The target is a HeH/LEM domain-containing protein: MPKVYVDKGTVIHKGQAYFRQSLDLTQEEYENVKDLVTVEDATETTEKSYKDLDVEELKALVEEKGLEVVATGKNGAVKADYVKALEAAAE

The starting antibody Fv, with VH and VL each numbered sequentially: VH: QVQLVQSGAEVKKPGASVKVSCKASGYTFTNYFINWMRQAPGQGLEWMGWIATGEGITTYADKFQGRVTFTLDTSISTAYMELSRLRSDDTAVYYCARASPGGRLANVADIWGQGTLVTVSS VL: DVVMTQSPLSLPVTLGQPASISCRSSQSLVLRGGRTELHWYLQKPGQSPQLLIYEASNRFSGVPDRFSGSGSGTDFTLKISRVEAEDVGVYYCMQDMEGPPTFGQGTKLEIK

Predicted structure:
């Protein structure tokens, strides 16, 4: 569950208005407001090697962070492509 | 042709209440918040608070807390501001203005109503 | 509350000449993400305020390009490159960074 910060604008969530505040959202809730918020908890995954995650976890992180993935596989992006994108964003 | 049209001028005695309406047209009312401001004669602008039109969540400026109430009738795209226990220093032009919660103009009051003069005199 | 201080408060200008209005805030208006919560409004005689510039430097739709905004942090400027008769009115800066939104005292622009 991403923890997000509302920097510009206002997010209405469970009967409350959030601006310049943090709140916890499900992934689905985050997708509905992702242009209004920044993710705060994404850096905790950086402490753990991205190489240790499976491809579905990596895809979820890439989507959560809004990253571009350059595919190098014949049939699309491979695990290493997701890891490369996530490691580049963490620097 | 986005516009906010407010109710007409009012004359009140001290201790009374006033309710100003603000009718929206030309856009989806529930997609924007409504702010309320006032301007005493010859003075600058003062923010009174806002209401989230989808959920009815209100925020009141501390100065007006306990005296002002914002309400909605979304079926007619209308916001209301009621100010109670009026004093002579509440004499002002009252404005409504819309602001989007998001996007390029997030939280910016972009379209204002024409204003409603409320005069409080004994 | 954030205090907004405008100068000058009265600005007589010769038609066709430039004008400049200063706005200073008691604290930074820059958000964590770098956007600036400073906006400019014009209130023409007998009218409600109208948005001119949002986030310090962005012209609102329909605003002539002779209007420009600049500045960051606590010091902001609105400039009119060539004043026209229709520019007469009171100019307000406004912050919505922290606490209640607050406005400057206003700068009354007149043609002399």
């Amino acid at each position: 569950m991403p923890k997000v910060y509302v920097d510009k604008g206002t997010v209405i969530h469970k009967g409350q208005a959030y601006f310049r505040q943090s709140l916890d959202l499900t992934q689905e809730e985050y997708e509905n407001v992702k242009d209004l918020v920044t993710v705060e908890d994404a850096t905790e995954t950086t402490e753990k090697s991205y190489k240790d995650l499976d491809v579905e976890e990596l895809k979820a992180l890439v989507e959560e962070k809004g990253l571009e993935v350059v595919a190098t596989g014949k049939n699309g992006a491979v695990k290493a492509d997701y890891v490369k994108a996530l490691e580049a964003a963490a620097e | 042709q986005v516009q906010l049209v407010q109710s007409g001028a009012e004359v009140k005695k001290p201790g009374a209440s006033v309710k100003v309406s603000c009718k929206a047209s030309g856009y989806t009312f529930t997609n924007y918040f409504i702010n309320w401001m006032r301007q005493a004669p010859g003075q600058g602008l003062e923010w009174m608070g806002w209401i989230a039109t989808g959920e009815g969540i209100t925020t009141y400026a501390d100065k007006f807390q306990g005296r002002v109430t914002f309400t909605l009738d979304t079926s007619i795209s209308t916001a209301y501001m009621e100010l109670s226990r009026l004093r002579s220093d509440d004499t002002a032009v009252y404005y409504c203005a819309r602001a989007s919660p998001g996007g390029r103009l997030a939280n910016v009051a972009d379209i204002w109503g024409q204003g409603t003069l409320v005069t409080v005199s004994s | 509350d954030v205090v907004m201080t405008q100068s000058p408060l009265s600005l007589p200008v010769t038609l066709g000449q430039p004008a400049s209005i200063s706005c200073r805030s008691s604290q930074s208006l820059v958000l964590r993400g770098g956007r600036t919560e400073l906006h400019w409004y014009l209130q023409k005689p007998g009218q409600s305020p109208q948005l001119l510039i949002y986030e310090a430097s962005n012209r609102f739709s329909g605003v002539p390009d002779r209007f420009s905004g600049s500045g960051s942090g606590t010091d902001f400027t609105l400039k009119i490159s060539r004043v026209e008769a229709e520019d007469v009115g009171v100019y307000y800066c406004m912050q919505d960074m922290e606490g209640p939104p607050t406005f400057g005292q206003g700068t009354k622009l007149e043609i002399k």

Every structure and binding outcome here comes from prediction, and nothing has been measured.

## Design 1: VH W50P

VH W50 sits in CDR-H2. The starting design has no reliable pose on the target, so its contacts are unknown. How would W50P change the interaction?

Result: It is predicted to weaken it, and the starting design remains the incumbent, the best so far. The pose is still uncertain. Proline removes a large aromatic surface and constrains the backbone, and either could be costly.

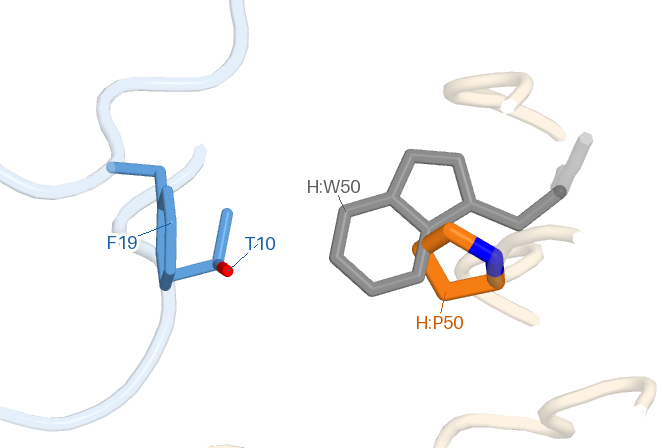
VH W50P with target T10 and F19, showing the old side chain in gray, the new one in orange and target residues in blue. Only one of the repeated predictions is pictured each time, with dashes for its possible hydrogen bonds; some don't hold up in repeat predictions, and the text doesn't count them.

## Design 2: VH N107Q

VH N107, in CDR-H3, also has no contacts we can assign. Would N107Q, which lengthens the side chain by one carbon, tighten or loosen the grip?

Result: Loosen it, by prediction, so asparagine stays. No dependable pose emerges. Since both residues carry an amide, its distance from the backbone may matter.

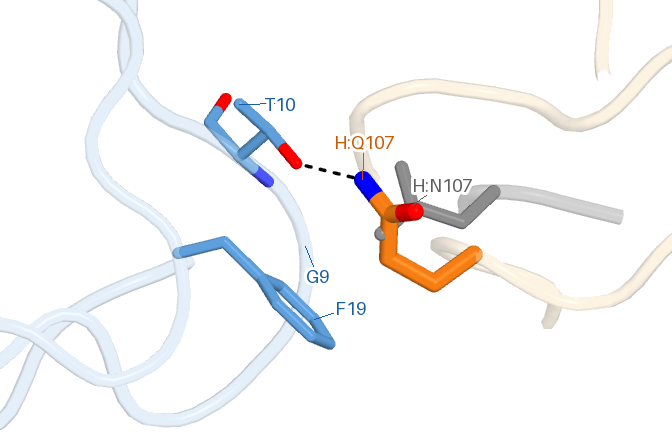
VH N107Q with target G9, T10 and F19.

## Design 3: VH N107T

The same unplaced asparagine now becomes threonine, a shorter residue with a hydroxyl. What is the impact of VH N107T on binding strength?

Result: Predicted binding strength decreases, and the incumbent stands. The pose remains unresolved, but polarity alone seems insufficient here.

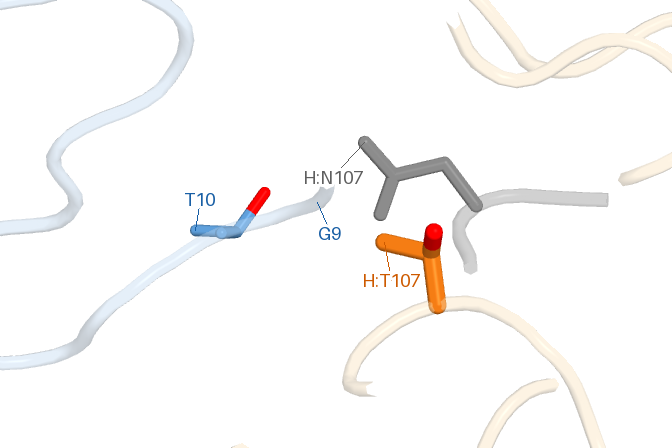
VH N107T with target G9 and T10.

## Design 4: VH W50Y

Back in CDR-H2, the partners of VH W50 are still unknown. What verdict would you give W50Y, which trades one aromatic side chain for another?

Result: Neutral; predicted binding is about flat, and tryptophan stays. The tyrosine can be placed, but it only grazes target T10 and A17. Its ring may preserve enough bulk to stand in for tryptophan.

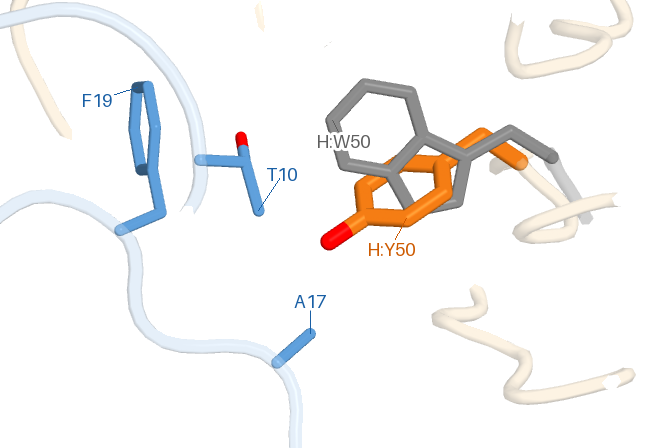
VH W50Y with target T10, A17 and F19.

## Design 5: VH W50H

Histidine offers a smaller, more polar ring in place of that same tryptophan. How would VH W50H change the interaction?

Result: It would weaken the modelled interaction, so the replacement is dropped. There is no trustworthy pose to inspect. Taken with proline and tyrosine, it suggests a preference for a large aromatic side chain.

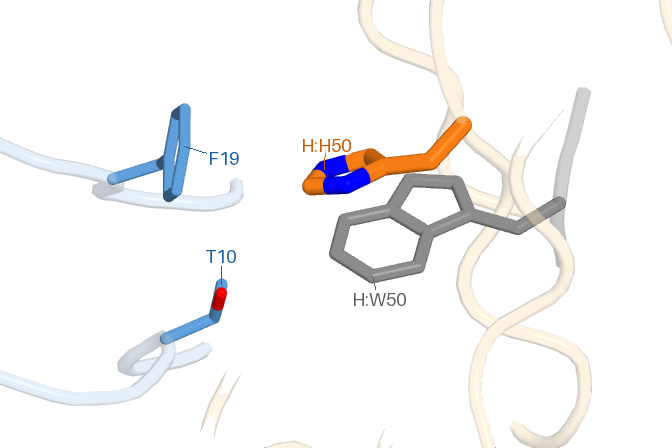
VH W50H with target T10 and F19.

## Design 6: VH N107H

In CDR-H3, VH N107 still lacks defined contacts. Would N107H, exchanging its amide for an imidazole ring, tighten or loosen the grip?

Result: Likely neither, according to the prediction. Asparagine stays, and the pose is still unsettled. Histidine can present a polar nitrogen at about the same reach as asparagine, which may be why it is tolerated where glutamine and threonine are not.

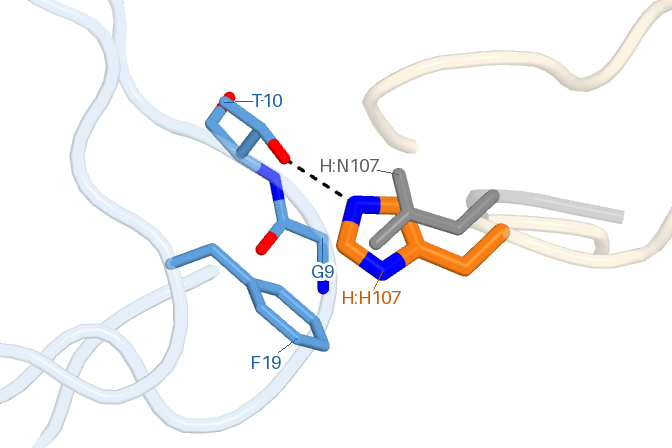
VH N107H with target G9, T10 and F19.

## Design 7: VL R35K

VL R35 lies in CDR-L1, with no established partner in the incumbent. What does R35K, which keeps the positive charge, do to binding strength?

Result: Computed binding strength is essentially unaffected, and arginine is retained. The shared charge may be enough, though the placement is too uncertain to check.

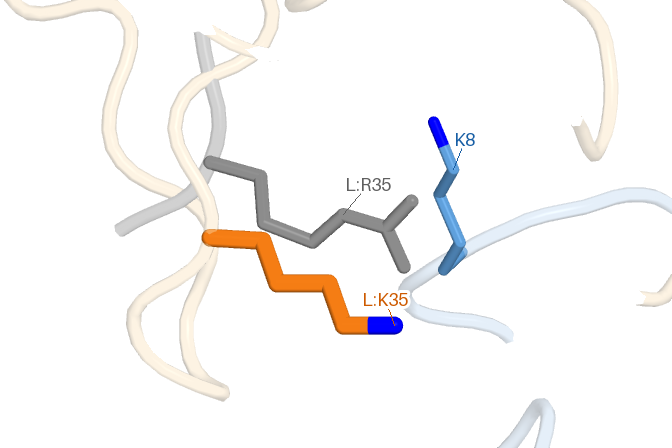
VL R35K with target K8.

## Design 8: VH F33V

VH F33 is a CDR-H1 aromatic whose contacts cannot be read from the incumbent. What is your verdict on F33V, a smaller hydrophobic replacement?

Result: Unfavourable; predicted binding goes down, and phenylalanine stays. Valine may lack the reach of the ring, but there is no firm pose to confirm it.

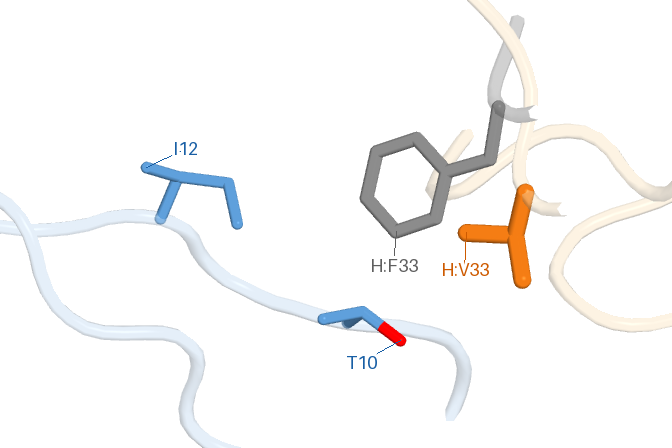
VH F33V with target T10 and I12.

## Design 9: VL L31T

VL L31, in CDR-L1, likewise has no assignable contacts. How would L31T, which makes it smaller and polar, change the interaction?

Result: It is predicted to strengthen it greatly, and this design becomes the incumbent. The complex now has a credible pose, with VL T31 hydrogen-bonding to target D7. A hydroxyl can donate a hydrogen bond to a carboxylate, whereas leucine's side chain cannot, which probably contributes to the gain.

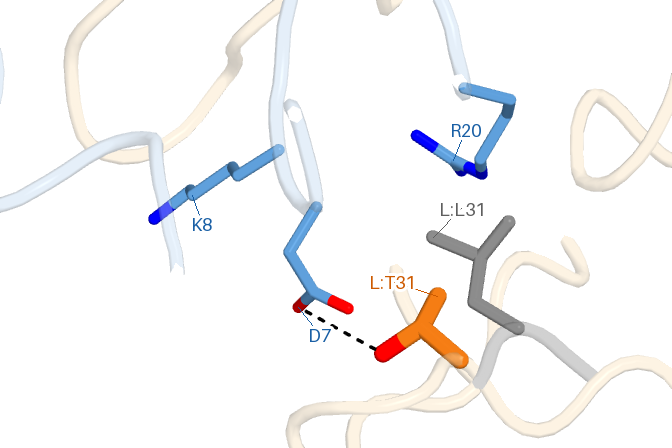
VL L31T with target D7, K8 and R20.

## Design 10: VH G103A

In the new incumbent, VH G103 of CDR-H3 hydrogen-bonds through its backbone to target K8. Would adding a methyl group with G103A tighten or loosen the grip?

Result: The predicted grip loosens, so glycine stays. Alanine only brushes target K8 and L36, and the backbone bond is gone. VH N107 also loses its hydrogen bond to the backbone of target G9, although VH W50 gains packing against target A17. The loop may need glycine's small size or flexibility to align its hydrogen bonds.

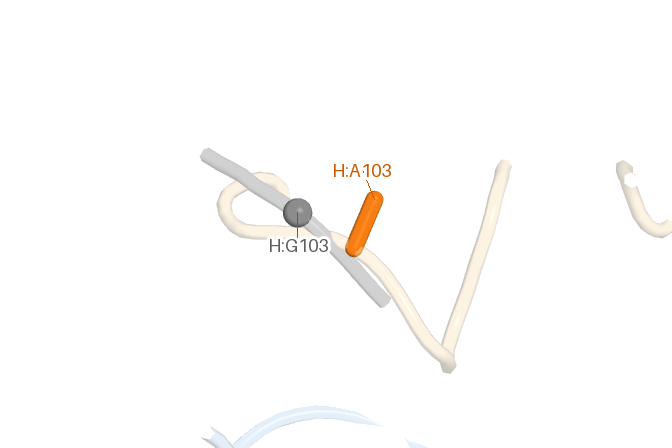
VH G103A, with no target residue near enough to be drawn.

## Design 11: VL T31E

VL T31 hydrogen-bonds to target D7. What is the impact on binding strength of T31E, which brings a longer, acidic side chain?

Result: Predicted binding strength decreases sharply, and threonine is kept. The binder can no longer be placed reliably. Glutamate would remove a hydrogen-bond donor and set a negative charge beside target D7, so repulsion is a likely cause.

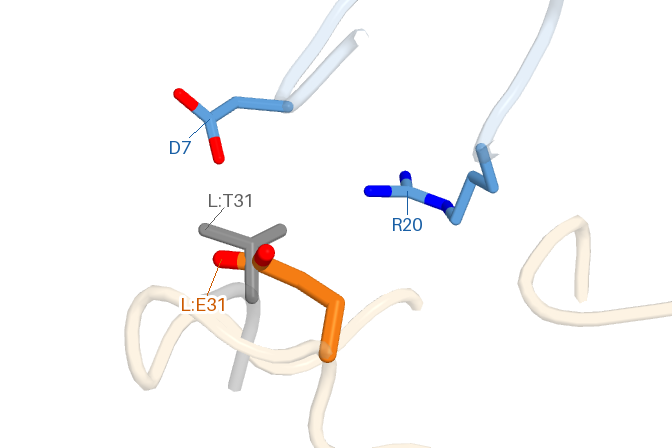
VL T31E with target D7 and R20.

## Design 12: VH A52Y

VH A52, in CDR-H2, makes only glancing contact with target I12. What verdict would you give the much bulkier A52Y?

Result: Favourable; predicted binding goes up, and the replacement joins VL L31T in the incumbent. Tyrosine rests against target I12, while VH F33 gives up its own contact with that residue. The ring probably covers hydrophobic surface that alanine can hardly reach.

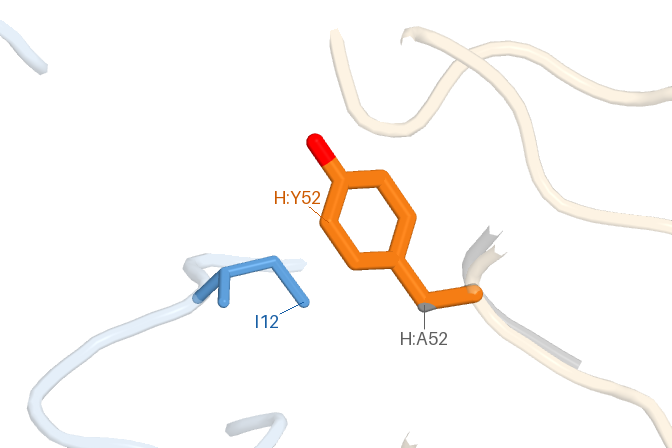
VH A52Y with target I12.

## Design 13: VH F33R

VH F33 now lies against target T10. How would F33R, a flexible, positively charged replacement, change the interaction?

Result: It would weaken the computed interaction severely, and the incumbent holds. No convincing pose survives. With valine also falling short, the position seems to need a broad, uncharged ring against target T10.

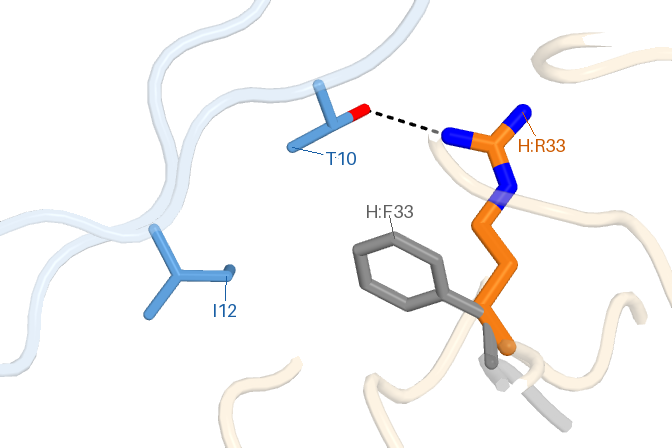
VH F33R with target T10 and I12.

## Design 14: VH P101N

VH P101, in CDR-H3, nestles against target T10, and their backbones share a hydrogen bond. Would P101N tighten or loosen the grip?

Result: Probably neither; predicted binding is similar, and proline stays. Asparagine merely skims target T10 and L36. The hydrogen bonds from VH G103 to target K8 and from VH N107 to target G9 disappear, as does the packing of VH I57 on target Q16. Meanwhile, VH F33 regains target I12, and VH W50 settles against target T10 and A17. These gains may offset the losses.

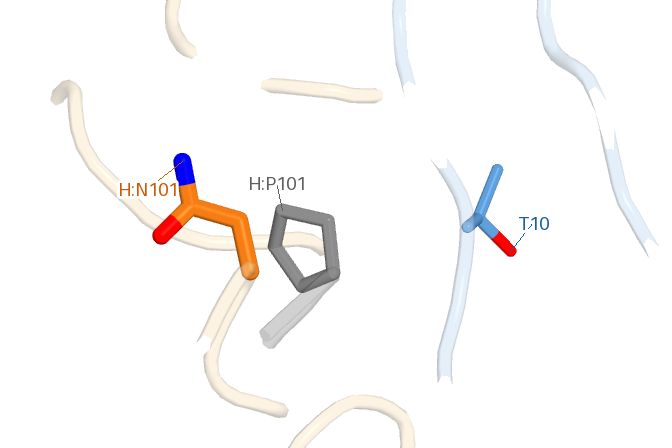
VH P101N with target T10.

## Design 15: VH Y52R

VH Y52 leans on target I12. What impact does Y52R, which keeps a large side chain but adds a charge, have on binding strength?

Result: Expected binding strength falls steeply, so tyrosine remains. The pose becomes indeterminate. Size alone is apparently not enough, and a charged guanidinium group is probably a poor partner for the target's nonpolar isoleucine.

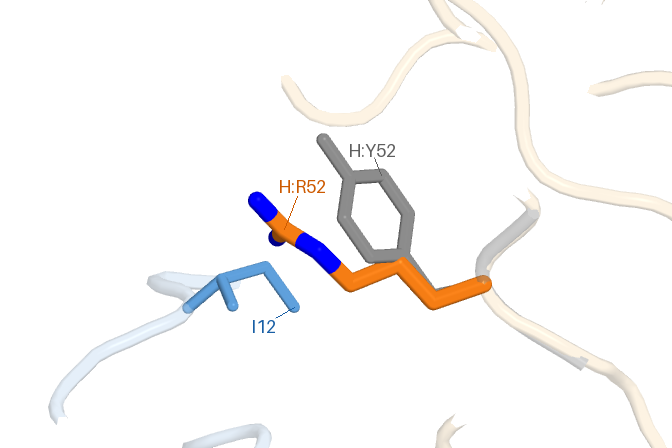
VH Y52R, laid onto the earlier design's pose, with target I12.

## Design 16: VH I57E

VH I57, in CDR-H2, sits against target I12, G15 and Q16. What is your verdict on making it acidic with I57E?

Result: Unfavourable; modelled binding goes down, and isoleucine is retained. Glutamate packs against target Q16 and A17 and hydrogen-bonds to their backbones, while VH E55 gains a bond to the backbone of target G15. These added bonds do not explain the decline. Perhaps they fail to repay the cost of stripping water from a charge and losing this position's packing on target I12 and G15.

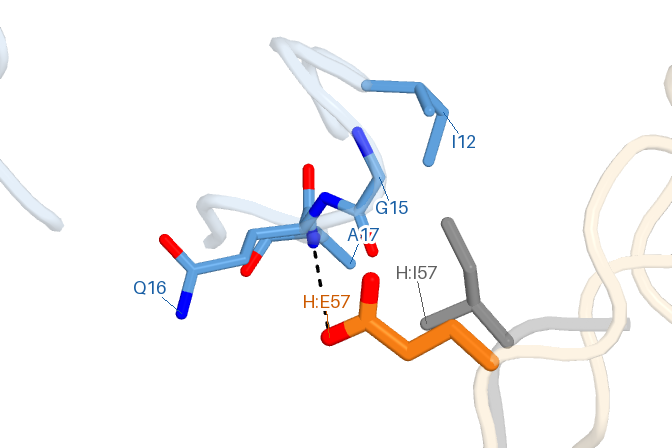
VH I57E with target I12, G15, Q16 and A17.

## Design 17: VL E98N

VL E98, in CDR-L3, just reaches target F19. How would E98N, a shorter, neutral replacement, change the interaction?

Result: It likely wouldn't change it, by prediction, and glutamate stays. Asparagine makes no consistent contact with the target, suggesting that neither side chain contributes much.

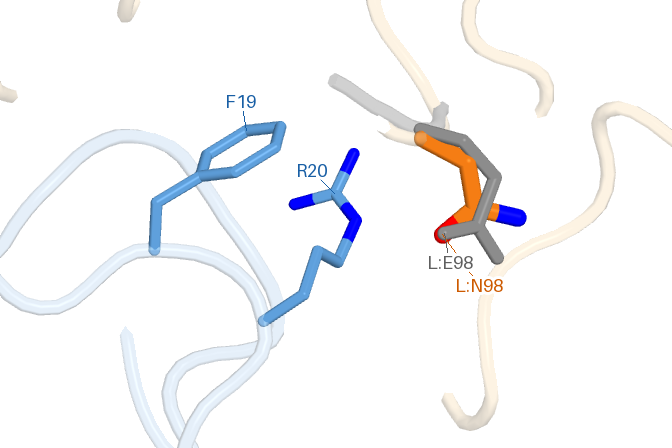
VL E98N with target F19 and R20.

## Design 18: VL G99F

Next door in CDR-L3, VL G99 also has only marginal contact with target F19. Would G99F tighten or loosen the grip?

Result: Tighten it, in the prediction, and this design becomes the incumbent. The new ring packs against target F19, although VH I57 loses its contact with target I12. Pairing aromatic side chains plausibly buries surface that glycine leaves exposed.

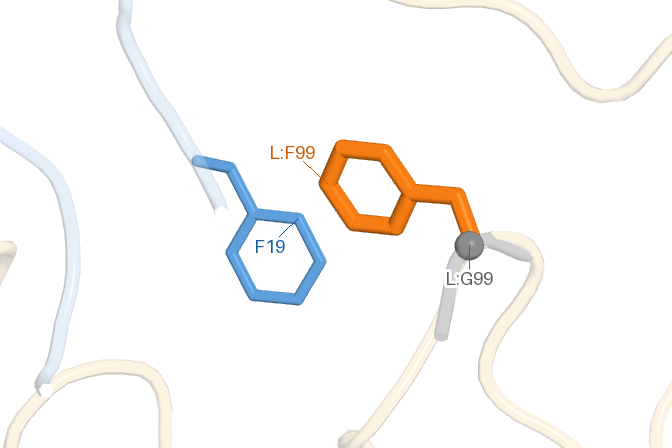
VL G99F with target F19.

## What this target wants

The best design of the series combines VL L31T, VH A52Y and VL G99F. It is predicted to bind far better than the start, with a well-defined modelled interface.

Its sequence: VH: QVQLVQSGAEVKKPGASVKVSCKASGYTFTNYFINWMRQAPGQGLEWMGWIYTGEGITTYADKFQGRVTFTLDTSISTAYMELSRLRSDDTAVYYCARASPGGRLANVADIWGQGTLVTVSS VL: DVVMTQSPLSLPVTLGQPASISCRSSQSLVTRGGRTELHWYLQKPGQSPQLLIYEASNRFSGVPDRFSGSGSGTDFTLKISRVEAEDVGVYYCMQDMEFPPTFGQGTKLEIK

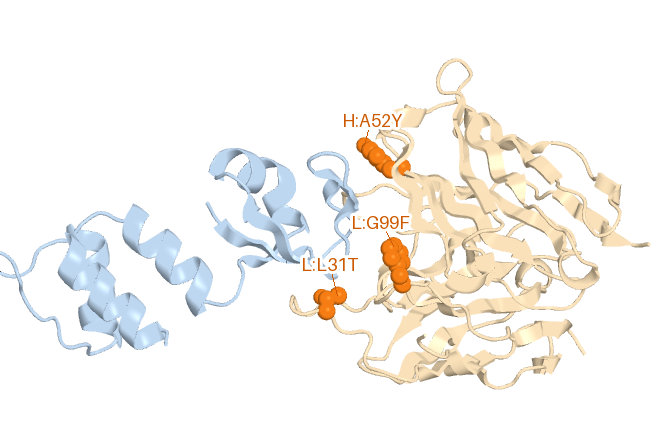
The whole final complex, with the target in pale blue, the binder in pale orange and the side chains that differ from the start as orange spheres.

The predictions favour polar and charged partners around target D7 and R20, supplied by VL. Target D7 takes hydrogen bonds from VL T31 and the backbones of VL R32 and G33, and forms a salt bridge with VL R35. VL R32 also lies against target Y5 and pairs with target E40. Target R20 forms a salt bridge with VL E37 and hydrogen-bonds to the backbones of VL D96 and M97, though the like charge of VL R35 is close by. Of these VL positions, only 31 and 35 are varied here. Threonine does far better than leucine or glutamate at 31, and lysine is tolerated at 35 in the starting design.

Along target K8, G9 and T10, the predictions favour keeping CDR-H3 as it is. VH P101 and G103 supply backbone hydrogen bonds, VH A106 rests on target K8, and VH N107 bonds to target G9 and T10. Asparagine at VH 101 and histidine at VH 107 are tolerated without a clear gain.

Elsewhere, they favour aromatic and hydrophobic packing: VH F33 on target T10, VH Y52 on target I12, VH I57 on target G15 and Q16, and VL F99 on target F19. A large aromatic is also preferred at VH 50, although it is not among the final design's main contacts.

The replacements to avoid, on these predictions, are glutamate at VL 31 or VH 57, arginine at VH 33 or 52, valine at VH 33, proline or histidine at VH 50, alanine at VH 103, and glutamine or threonine at VH 107. Overall, the modelled target favours hydrogen-bond donors at its D7, a closely fitted loop along its K8 to T10, and uncharged rings over its I12 and F19.